The target is a DUF503 domain-containing protein from Bacillota, with this sequence: MFIYLLEVELLLEDCYSLKDKRRIIRSILDYARNQLKISSCEISNHDTYNLTRLGFVTISNQRNLAKDMLEQWLERIISYYPVQLQHYIIEER
The starting binder is an antibody Fv, with heavy-chain residues marked H: and light-chain residues L:, each chain numbered straight through from its first residue: VH: QVQLVQSGAEVKKPGASVKLSCKASGYDFSDDYINWVRQAPGQGLEWIGRILPGIGYASYAQKFQGRATLTADESTSTAYMELSSLRSEDTAVYFCARTPILSFLPDSGYWGQGTLVTVSS VL: DIQMTQSPSSLSASVGDRVTITCRASQSVSSYLNWYQQKPGKAPKLLIYAASSLESGVPSRFSGSGSGTDFTLTISSLQPEDFATYYCQQSSSKPTTFGQGTKVEIK

Folding the sequences together gives this model.
């Protein structure tokens, strides 16, 4: 059993309000939960309008599948959403 | 009843520019991406870029960076794509297409009817 | 850019046939893969998103499968309205890219 964590810090492009930030973050977290079936949350920076730290956790009986899913999810986040990657960690737990 | 209605066909000479429009209705225009995709005669589909009208965020395929400009006017619910320095290989049908970003529900596979742009000398 | 290669480029089939179209990505796209149907003179129509999720209003005879690099669109029992060109599209990396298309023709 392999458990992987992705933590990601994102700068939201052209974001000037907490309303716009919360809508973008909700979209990212909801996609992870509903389409990818992984656990997700905003870890910190809830009150900062252009910065967020998000967390994602998945489990698999195959190490490479769990890691690859999170790596590709990170690529999808930075490719699809109006965000700039500041920092990330992918770790086996 | 989501609709995307595109502007009419254009004929241009090499070196000119074209600006195409895509008028959206039936949803909150500010909340979803408008993508631009082209299809040359007898060819497949090629993505140009997309814009999120609510914040004006646009991104482009590298091939079109510097030639394509995407804009949106929220007051008229209209997205625009301008392509400059036209060449004969830019002859194509240009589509706009709505895809979700602020909505999880990926039921927004709505496409405009396409605009033919012909570039000939 | 991620190249998407479809097989076959065309096929002939009869009403009622089971049709299978494949799509291969040059690198893994996880499950970020869509399928479209396009008829002559029309815009593409989304059939399948996220590799296997059926778009609203699309008949259940359409199904998608696969993950990573290898994907399949299946039409379980071909109907007259299914004669069209089909495209896969990866949405994992920018630029999003399409396969070259598969034309399904009446036999």
């Amino acid at each position: 059993m392999f458990i992987y964590l992705l933590e990601v810090e994102l700068l939201l492009e052209d974001c000037y309000s907490l309303k716009d930030k919360r809508r973008i973050i909700r979209s990212i977290l909801d996609y992870a939960r509903n389409q990818l079936k992984i656990s997700s949350c905003e870890i910190s920076n809830h009150d900062t309008y252009n910065l967020t730290r998000l967390g994602f956790v998945t489990i698999s009986n195959q190490r490479n599948l769990a890691k690859d899913m999170l790596e590709q999810w990170l690529e999808r986040i930075i490719s699809y959403y109006p965000v700039q990657l500041q920092h990330y960690i992918i770790e086996e737990r | 009843q989501v609709q995307l209605v595109q502007s009419g066909a254009e004929v241009k000479k090499p070196g000119a520019s074209v600006k195409l429009s895509c008028k959206a209705s039936g949803y909150d225009f500010s909340d979803d991406y408008i993508n631009w995709v082209r299809q040359a005669p007898g060819q497949g589909l090629e993505w140009i870029g997309r814009i999120l009208p609510g914040i004006g965020y646009a991104s482009y395929a590298q091939k079109f960076q510097g030639r394509a400009t995407l804009t949106a006017d929220e007051s008229t619910s209209t997205a625009y794509m301008e392509l400059s320095s036209l060449r004969s290989e830019d002859t194509a049908v240009y589509f706009c297409a709505r895809t979700p970003i602020l909505s999880f529900l990926p039921d927004s596979g709505y496409w405009g009817q396409g605009t033919l742009v012909t570039v000939s000398s | 850019d991620i190249q998407m290669t479809q097989s076959p480029s065309s096929l002939s089939a009869s009403v009622g046939d089971r049709v299978t179209i494949t799509c291969r990505a040059s690198q893994s796209v996880s499950s970020y893969l869509n399928w479209y149907q396009q008829k002559p003179g029309k815009a593409p129509k989304l059939l399948i998103y996220a590799a296997s999720s059926l778009e609203s209003g699309v008949p259940s005879r359409f199904s998608g499968s696969g993950s990573g690099t290898d994907f399949t669109l299946t039409i379980s029992s071909l109907q007259p309205e299914d004669f069209a060109t089909y495209y896969c599209q990866q949405s994992s990396s920018k630029p999003t890219t399409f396969g070259q298309g598969t034309k399904v023709e009446i036999k």
Everything below about structure or binding was computed from models of the two proteins together; none of it was measured.

The first mutant carried one edit to the starting design, Y to L at position L:32. That change seems to hurt, and the predicted loss was large. L:32 sits in CDR-L1, where the parent's tyrosine lay against the target's Y31, L36, Q72 and R76. With leucine there, the model gave no placement reliable enough to read contacts from. My inference is that this mixed patch, part aromatic, part greasy, part polar, suits a broad aromatic ring with a hydroxyl better than a smaller, purely greasy side chain. The parent stayed as it was.

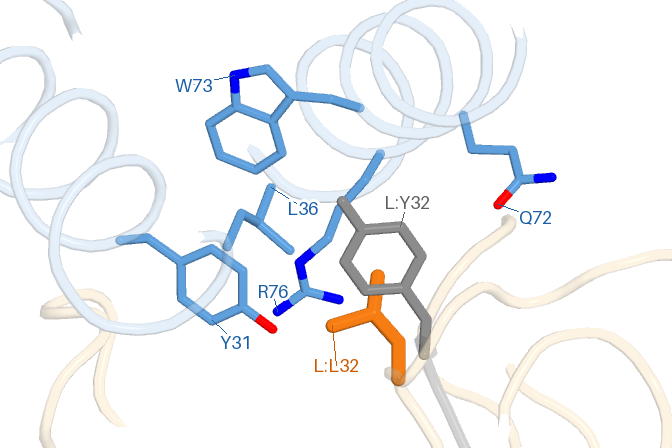
Close-up of the Y to L edit at position L:32, with the old side chain in gray, the new one in orange and the target's Y31, L36, Q72, W73 and R76 in blue. Only one of the repeated predictions is pictured each time, with dashes for its possible hydrogen bonds; the text counts only contacts that most of the models share.

Next came S to D at position L:92, in CDR-L3. So, the S92D variant versus the parent: the mutant was predicted to bind far weaker. The parent's serine made only slight contact with the target's E75, R76 and S79, and the aspartate model was too uncertain to show what replaced it. Placing a negative charge near the target's E75 may be part of the trouble, though the positive R76 is close by too, so that reason is tentative. The edit was dropped.

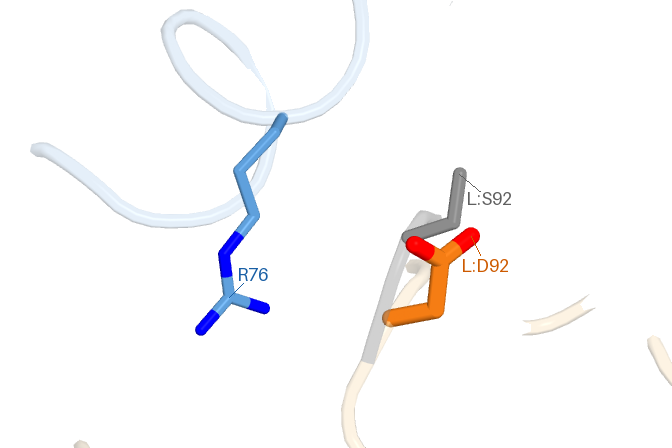
Close-up of the S to D edit at position L:92, with the target's R76.

The same position was then changed from S to A. Taken on its own, S to A at position L:92 appears to be neutral for predicted binding. The alanine still only brushed the target's E75, R76 and S79, and it also came near Q72. The serine's hydroxyl was therefore probably not doing much for the parent here, and a small uncharged side chain was enough. With nothing gained, the serine was kept.

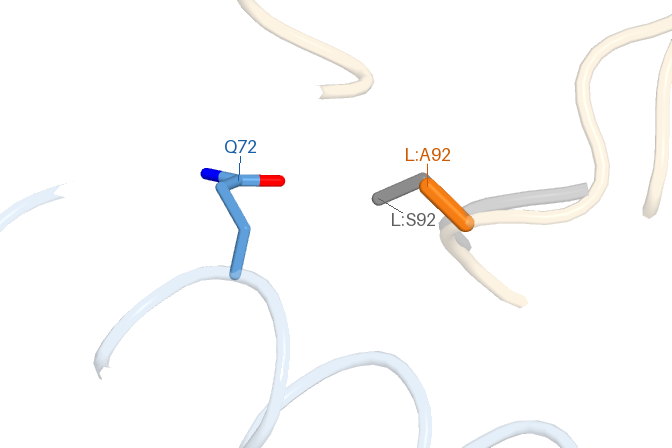
Close-up of the S to A edit at position L:92, with the target's Q72.

The next mutant combined three edits: L to M at position H:102, Y to N at position L:32 and S to L at position L:92. What this combination does to predicted binding, relative to the parent, is reduce it. In CDR-H3, M102 kept its contact with the target's R23 but lost I24. N32 swapped the tyrosine's broad contact for a hydrogen bond to R76. L92 gained packing against E75 and R76, and H:I55 picked up D20, but the side-chain hydrogen bond from L:S91 to R76 disappeared. Losing the aromatic surface at L:32 may have mattered, but the three edits can't be separated. The parent was unchanged.

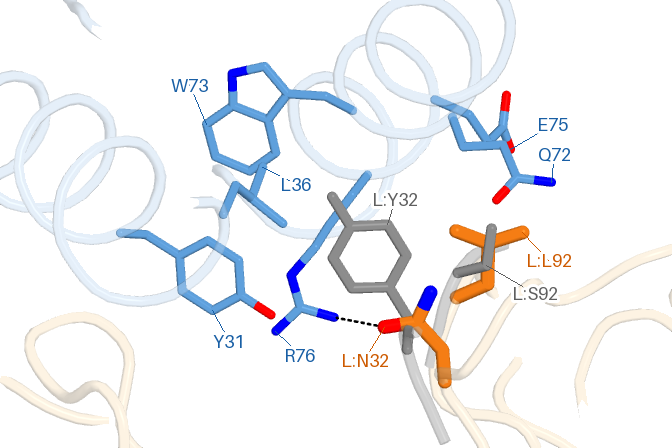
Close-up of the Y to N edit at position L:32 and the S to L edit at position L:92, with the target's Y31, L36, Q72, W73, E75 and R76.

Then Y to F at position H:33, in CDR-H1. This edit was evaluated for its effect on binding to the target, and the computed call is strongly unfavorable. In the parent, the tyrosine packed against the target's Y80, and its side chain also hydrogen-bonded to the Y80 backbone. Phenylalanine keeps the ring but has no hydroxyl, so it can't make that bond, which is the likely reason for the drop. The mutant's own contacts couldn't be read with any confidence. The tyrosine stayed.

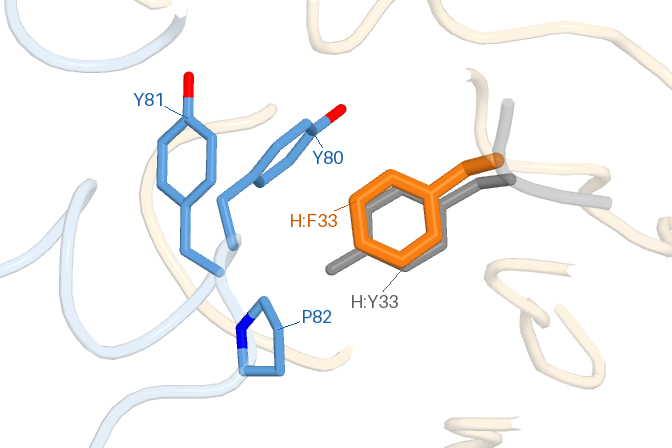
Close-up of the Y to F edit at position H:33, with the target's Y80, Y81 and P82.

In CDR-H2, the edit was Y to N at position H:57. The change seems to do nothing to predicted binding. The parent's tyrosine lay against the target's E13 and P82. The asparagine instead hydrogen-bonded to E13 and D14 while touching D14 and P82. H:R50 gained a hydrogen bond to the Y80 backbone, while H:I101 lost its packing on P82. The new polar contacts may roughly have paid for the lost ring. The edit wasn't carried forward.

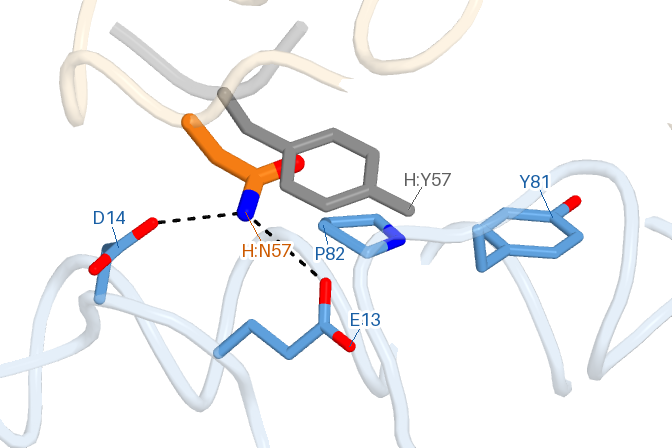
Close-up of the Y to N edit at position H:57, with the target's E13, D14, Y81 and P82.

Back in CDR-L3, the edit was K to N at position L:94. So, the K94N variant versus the parent: they were predicted to bind about the same. The lysine had reached the target's S79 through its own backbone. The asparagine used its side chain to hydrogen-bond to the S79 backbone and also packed on that residue, while H:I101 again lost P82. The lysine's charged side chain had no listed partner, which fits how little its removal cost. The parent kept its lysine.

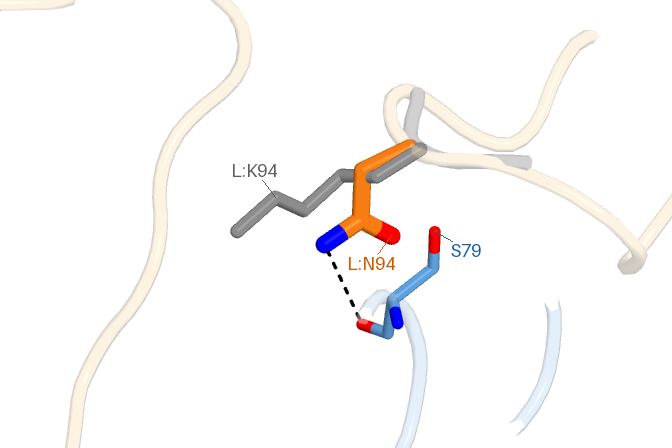
Close-up of the K to N edit at position L:94, with the target's S79.

Y to S at position L:49 was a framework edit, outside the CDR loops. Taken on its own, it appears to be neutral for predicted binding. The parent's tyrosine only grazed the target's Q35, and the serine had no lasting contact at all. H:I101 lost its packing on P82 here as well, without a visible penalty. A side chain that contributes so little contact can probably be trimmed cheaply. The tyrosine was retained.

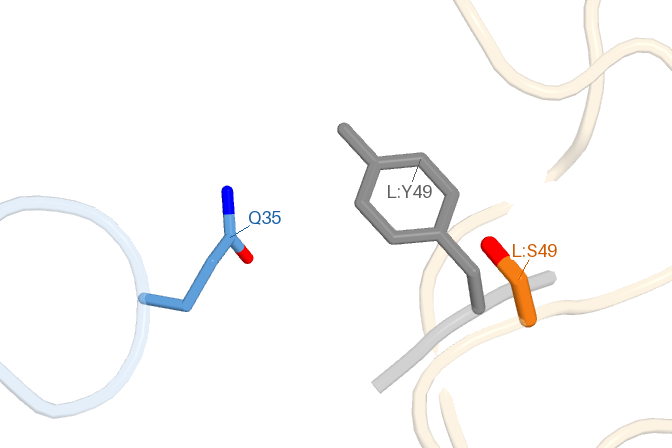
Close-up of the Y to S edit at position L:49, with the target's Q35.

Position L:32 came up again, this time as Y to I. What the Y32I variant does to predicted binding, relative to the parent, is reduce it. The isoleucine touched only the target's R76, giving up Y31, L36 and Q72, and the side-chain hydrogen bond from L:S91 to R76 went as well. As with leucine, a greasy side chain without a ring appears unable to cover this mixed patch. The parent's tyrosine stayed.

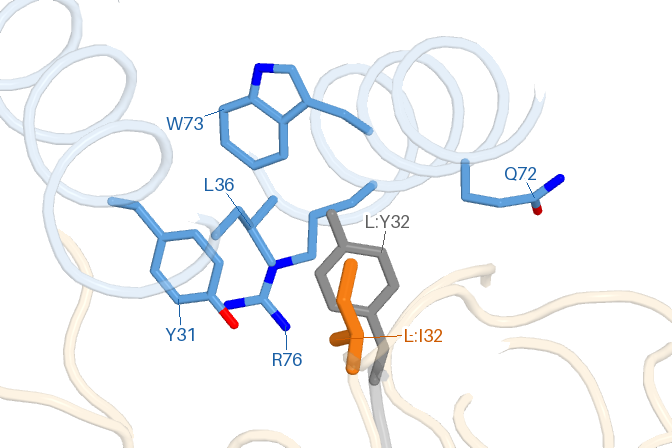
Close-up of the Y to I edit at position L:32, with the target's Y31, L36, Q72, W73 and R76.

In CDR-L2, the edit was A to Y at position L:50. It was evaluated for its effect on binding to the target, and the computed call is favorable. The alanine had only skimmed the target's Y31 and Q35, whereas the tyrosine packed against Q35 and L36. H:I101 lost P82 in this model too. A larger aromatic side chain probably covers surface that alanine is too small to reach. This mutant became the new parent, with Y50 in place.

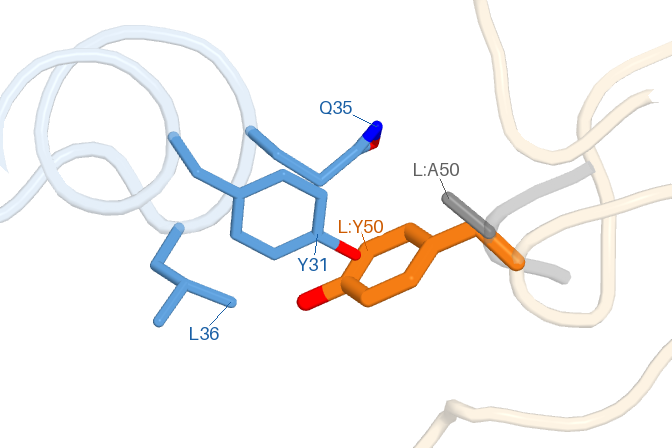
Close-up of the A to Y edit at position L:50, with the target's Y31, Q35 and L36.

On that parent, the next edit was L to Y at position H:102, in CDR-H3. The change seems to help, by prediction. Both side chains packed on the target's R23 and I24, so the partners didn't change. Around them, H:I55 gained Y16, H:I101 regained P82 but lost Y80, and L:S28 gained a hydrogen bond to D68, while H:Y57 lost E13 and H:F104 lost D30. An aromatic ring may simply suit the arginine and isoleucine better than leucine does. Y102 was carried forward.

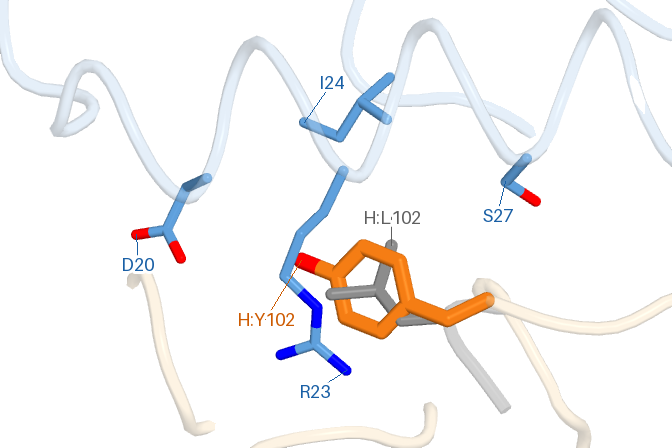
Close-up of the L to Y edit at position H:102, with the target's D20, R23, I24 and S27.

Next was T to S at position H:99, also in CDR-H3. So, the T99S variant versus the parent: the mutant was predicted to bind far weaker. The threonine had hydrogen-bonded to the target's Y80. Serine keeps a hydroxyl and loses only a methyl group, so a large drop is surprising, and the mutant's model was too unsure to explain it. The threonine stayed.

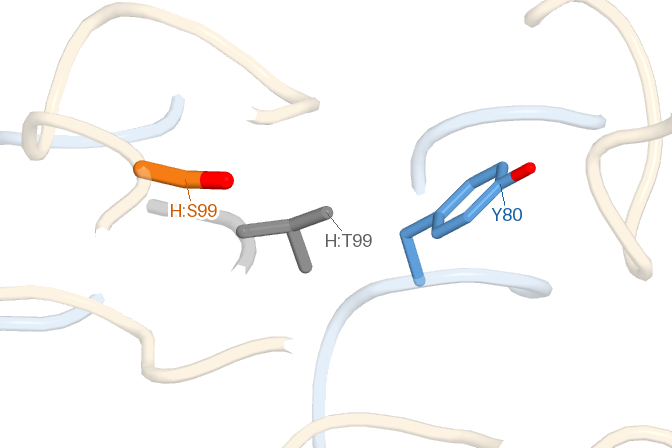
Close-up of the T to S edit at position H:99, with the target's Y80.

A triple mutant followed: T to S at position H:99, Y to F at position H:102 and Y to A at position L:50. Taken together, these edits appear to disfavor predicted binding. S99 still hydrogen-bonded to the target's Y80, and F102 still packed on R23 and I24. A50 was left just grazing Q35, with L36 uncovered. That lost contact is the clearest change, but the drop can't be assigned to any one edit. None was kept.

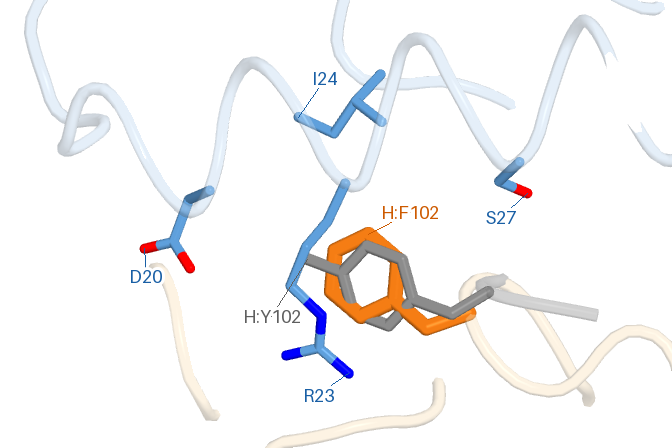
Close-up of the Y to F edit at position H:102, with the target's D20, R23, I24 and S27.

Another triple mutant had A to T at position H:58, T to S at position H:99 and S to F at position H:108. What this combination does to predicted binding, relative to the parent, is improve it. S99 kept the hydrogen bond to the target's Y80, and H:F104 packed on D30 again. Neither position 58 nor position 108 had a lasting target contact before or after. The contacts don't really explain the gain, and it can't be credited to one edit, especially as T99S alone had looked so poor. All three edits joined the parent.

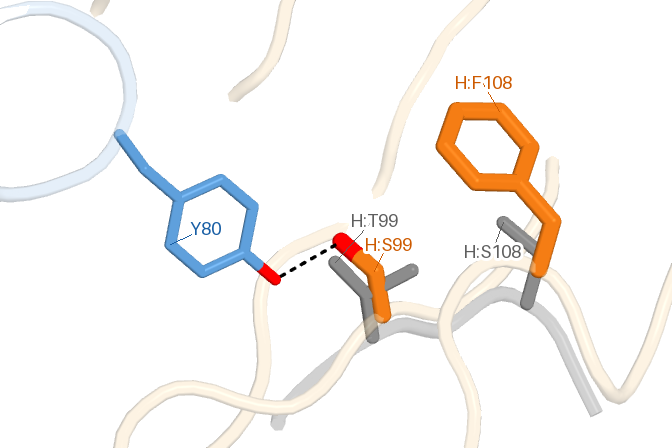
Close-up of the T to S edit at position H:99 and the S to F edit at position H:108, with the target's Y80.

Three more edits were then combined: D to Y at position H:31, S to F at position H:99 and S to D at position L:92. The set was evaluated for its effect on binding to the target, and the computed call is strongly unfavorable. The parent's D31 formed a salt bridge with the target's R23; Y31 instead packed on S27 and D30 and hydrogen-bonded to D30. F99 lost the bond to Y80, and D92 lost the serine's links to Q72 and R76. The binder also sat differently on the target. Losing the charge pair with R23 could well matter, but the edits aren't separable. The parent was unchanged.

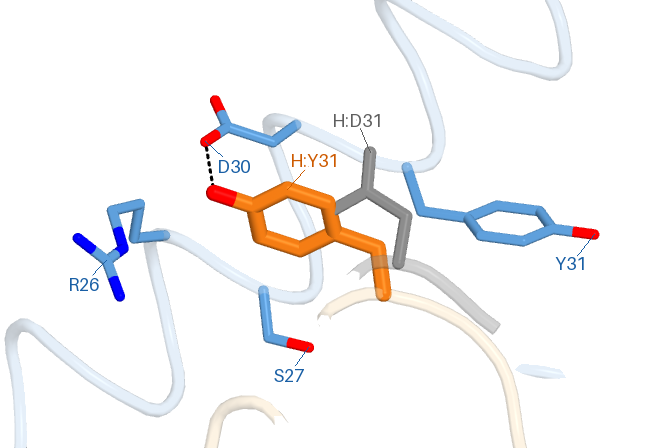
Close-up of the D to Y edit at position H:31, the old binder laid onto the new pose, with the target's R26, S27, D30 and Y31.

Position L:50 was then changed from Y to K. The change seems to hurt, with a large predicted loss. The lysine still packed on the target's Q35 but gave up L36, and the whole binder shifted. H:F104 gained I24, S27 and Y81, while H:Y33 lost its packing on Y80 and H:I55 came off Y16 and P82. A charged side chain is probably a poor partner for the greasy L36. The tyrosine stayed.

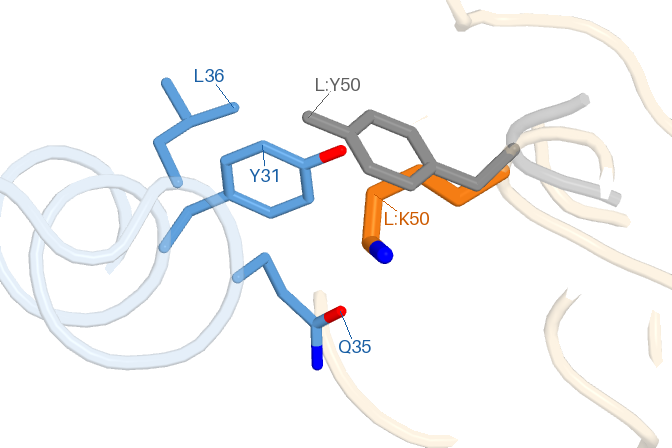
Close-up of the Y to K edit at position L:50, with the target's Y31, Q35 and L36.

The overall best is therefore the parent carrying Y50 on the light chain and T58, S99, Y102 and F108 on the heavy chain, predicted to bind far better than the starting design: VH: QVQLVQSGAEVKKPGASVKLSCKASGYDFSDDYINWVRQAPGQGLEWIGRILPGIGYTSYAQKFQGRATLTADESTSTAYMELSSLRSEDTAVYFCARSPIYSFLPDFGYWGQGTLVTVSS VL: DIQMTQSPSSLSASVGDRVTITCRASQSVSSYLNWYQQKPGKAPKLLIYYASSLESGVPSRFSGSGSGTDFTLTISSLQPEDFATYYCQQSSSKPTTFGQGTKVEIK

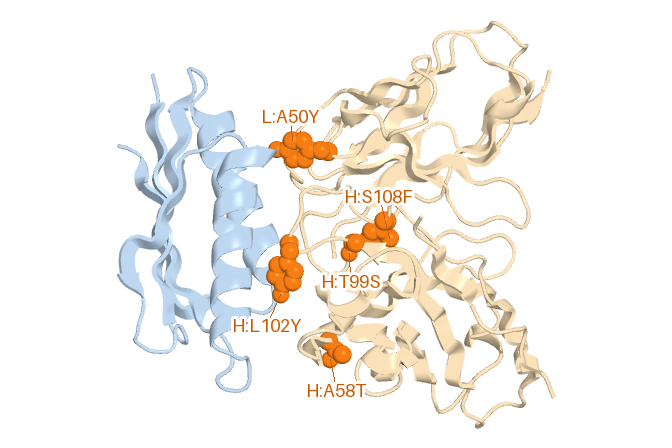
The whole final complex, with the target in pale blue, the binder in pale orange and the side chains that differ from the start as orange spheres.

What the predictions favor for this target is aromatic side chains with a hydroxyl at a few key positions. L:32 wants tyrosine against the target's Y31, L36, Q72 and R76: leucine and isoleucine both lost there, and asparagine appeared only in a losing combination. H:33 wants tyrosine too, since the ring without its hydroxyl did badly. L:50 favors tyrosine over alanine on Q35 and L36, and lysine is one to avoid. H:102 favors tyrosine over leucine on R23 and I24; methionine and phenylalanine were tried only within losing groups, so their own effects are unknown.

L:92 should stay small and uncharged. Serine and alanine looked equal, and aspartate is best avoided. At H:31, keeping aspartate opposite the target's R23 is sensible, though its replacement was tested only alongside other edits. H:99 is unsettled: serine looked poor alone yet sits in the best design, where it bonds to Y80. The benefit of T58 and F108 is likewise known only as part of that set. H:57, L:94 and L:49 tolerated the single changes tried, so they look like freer places to vary.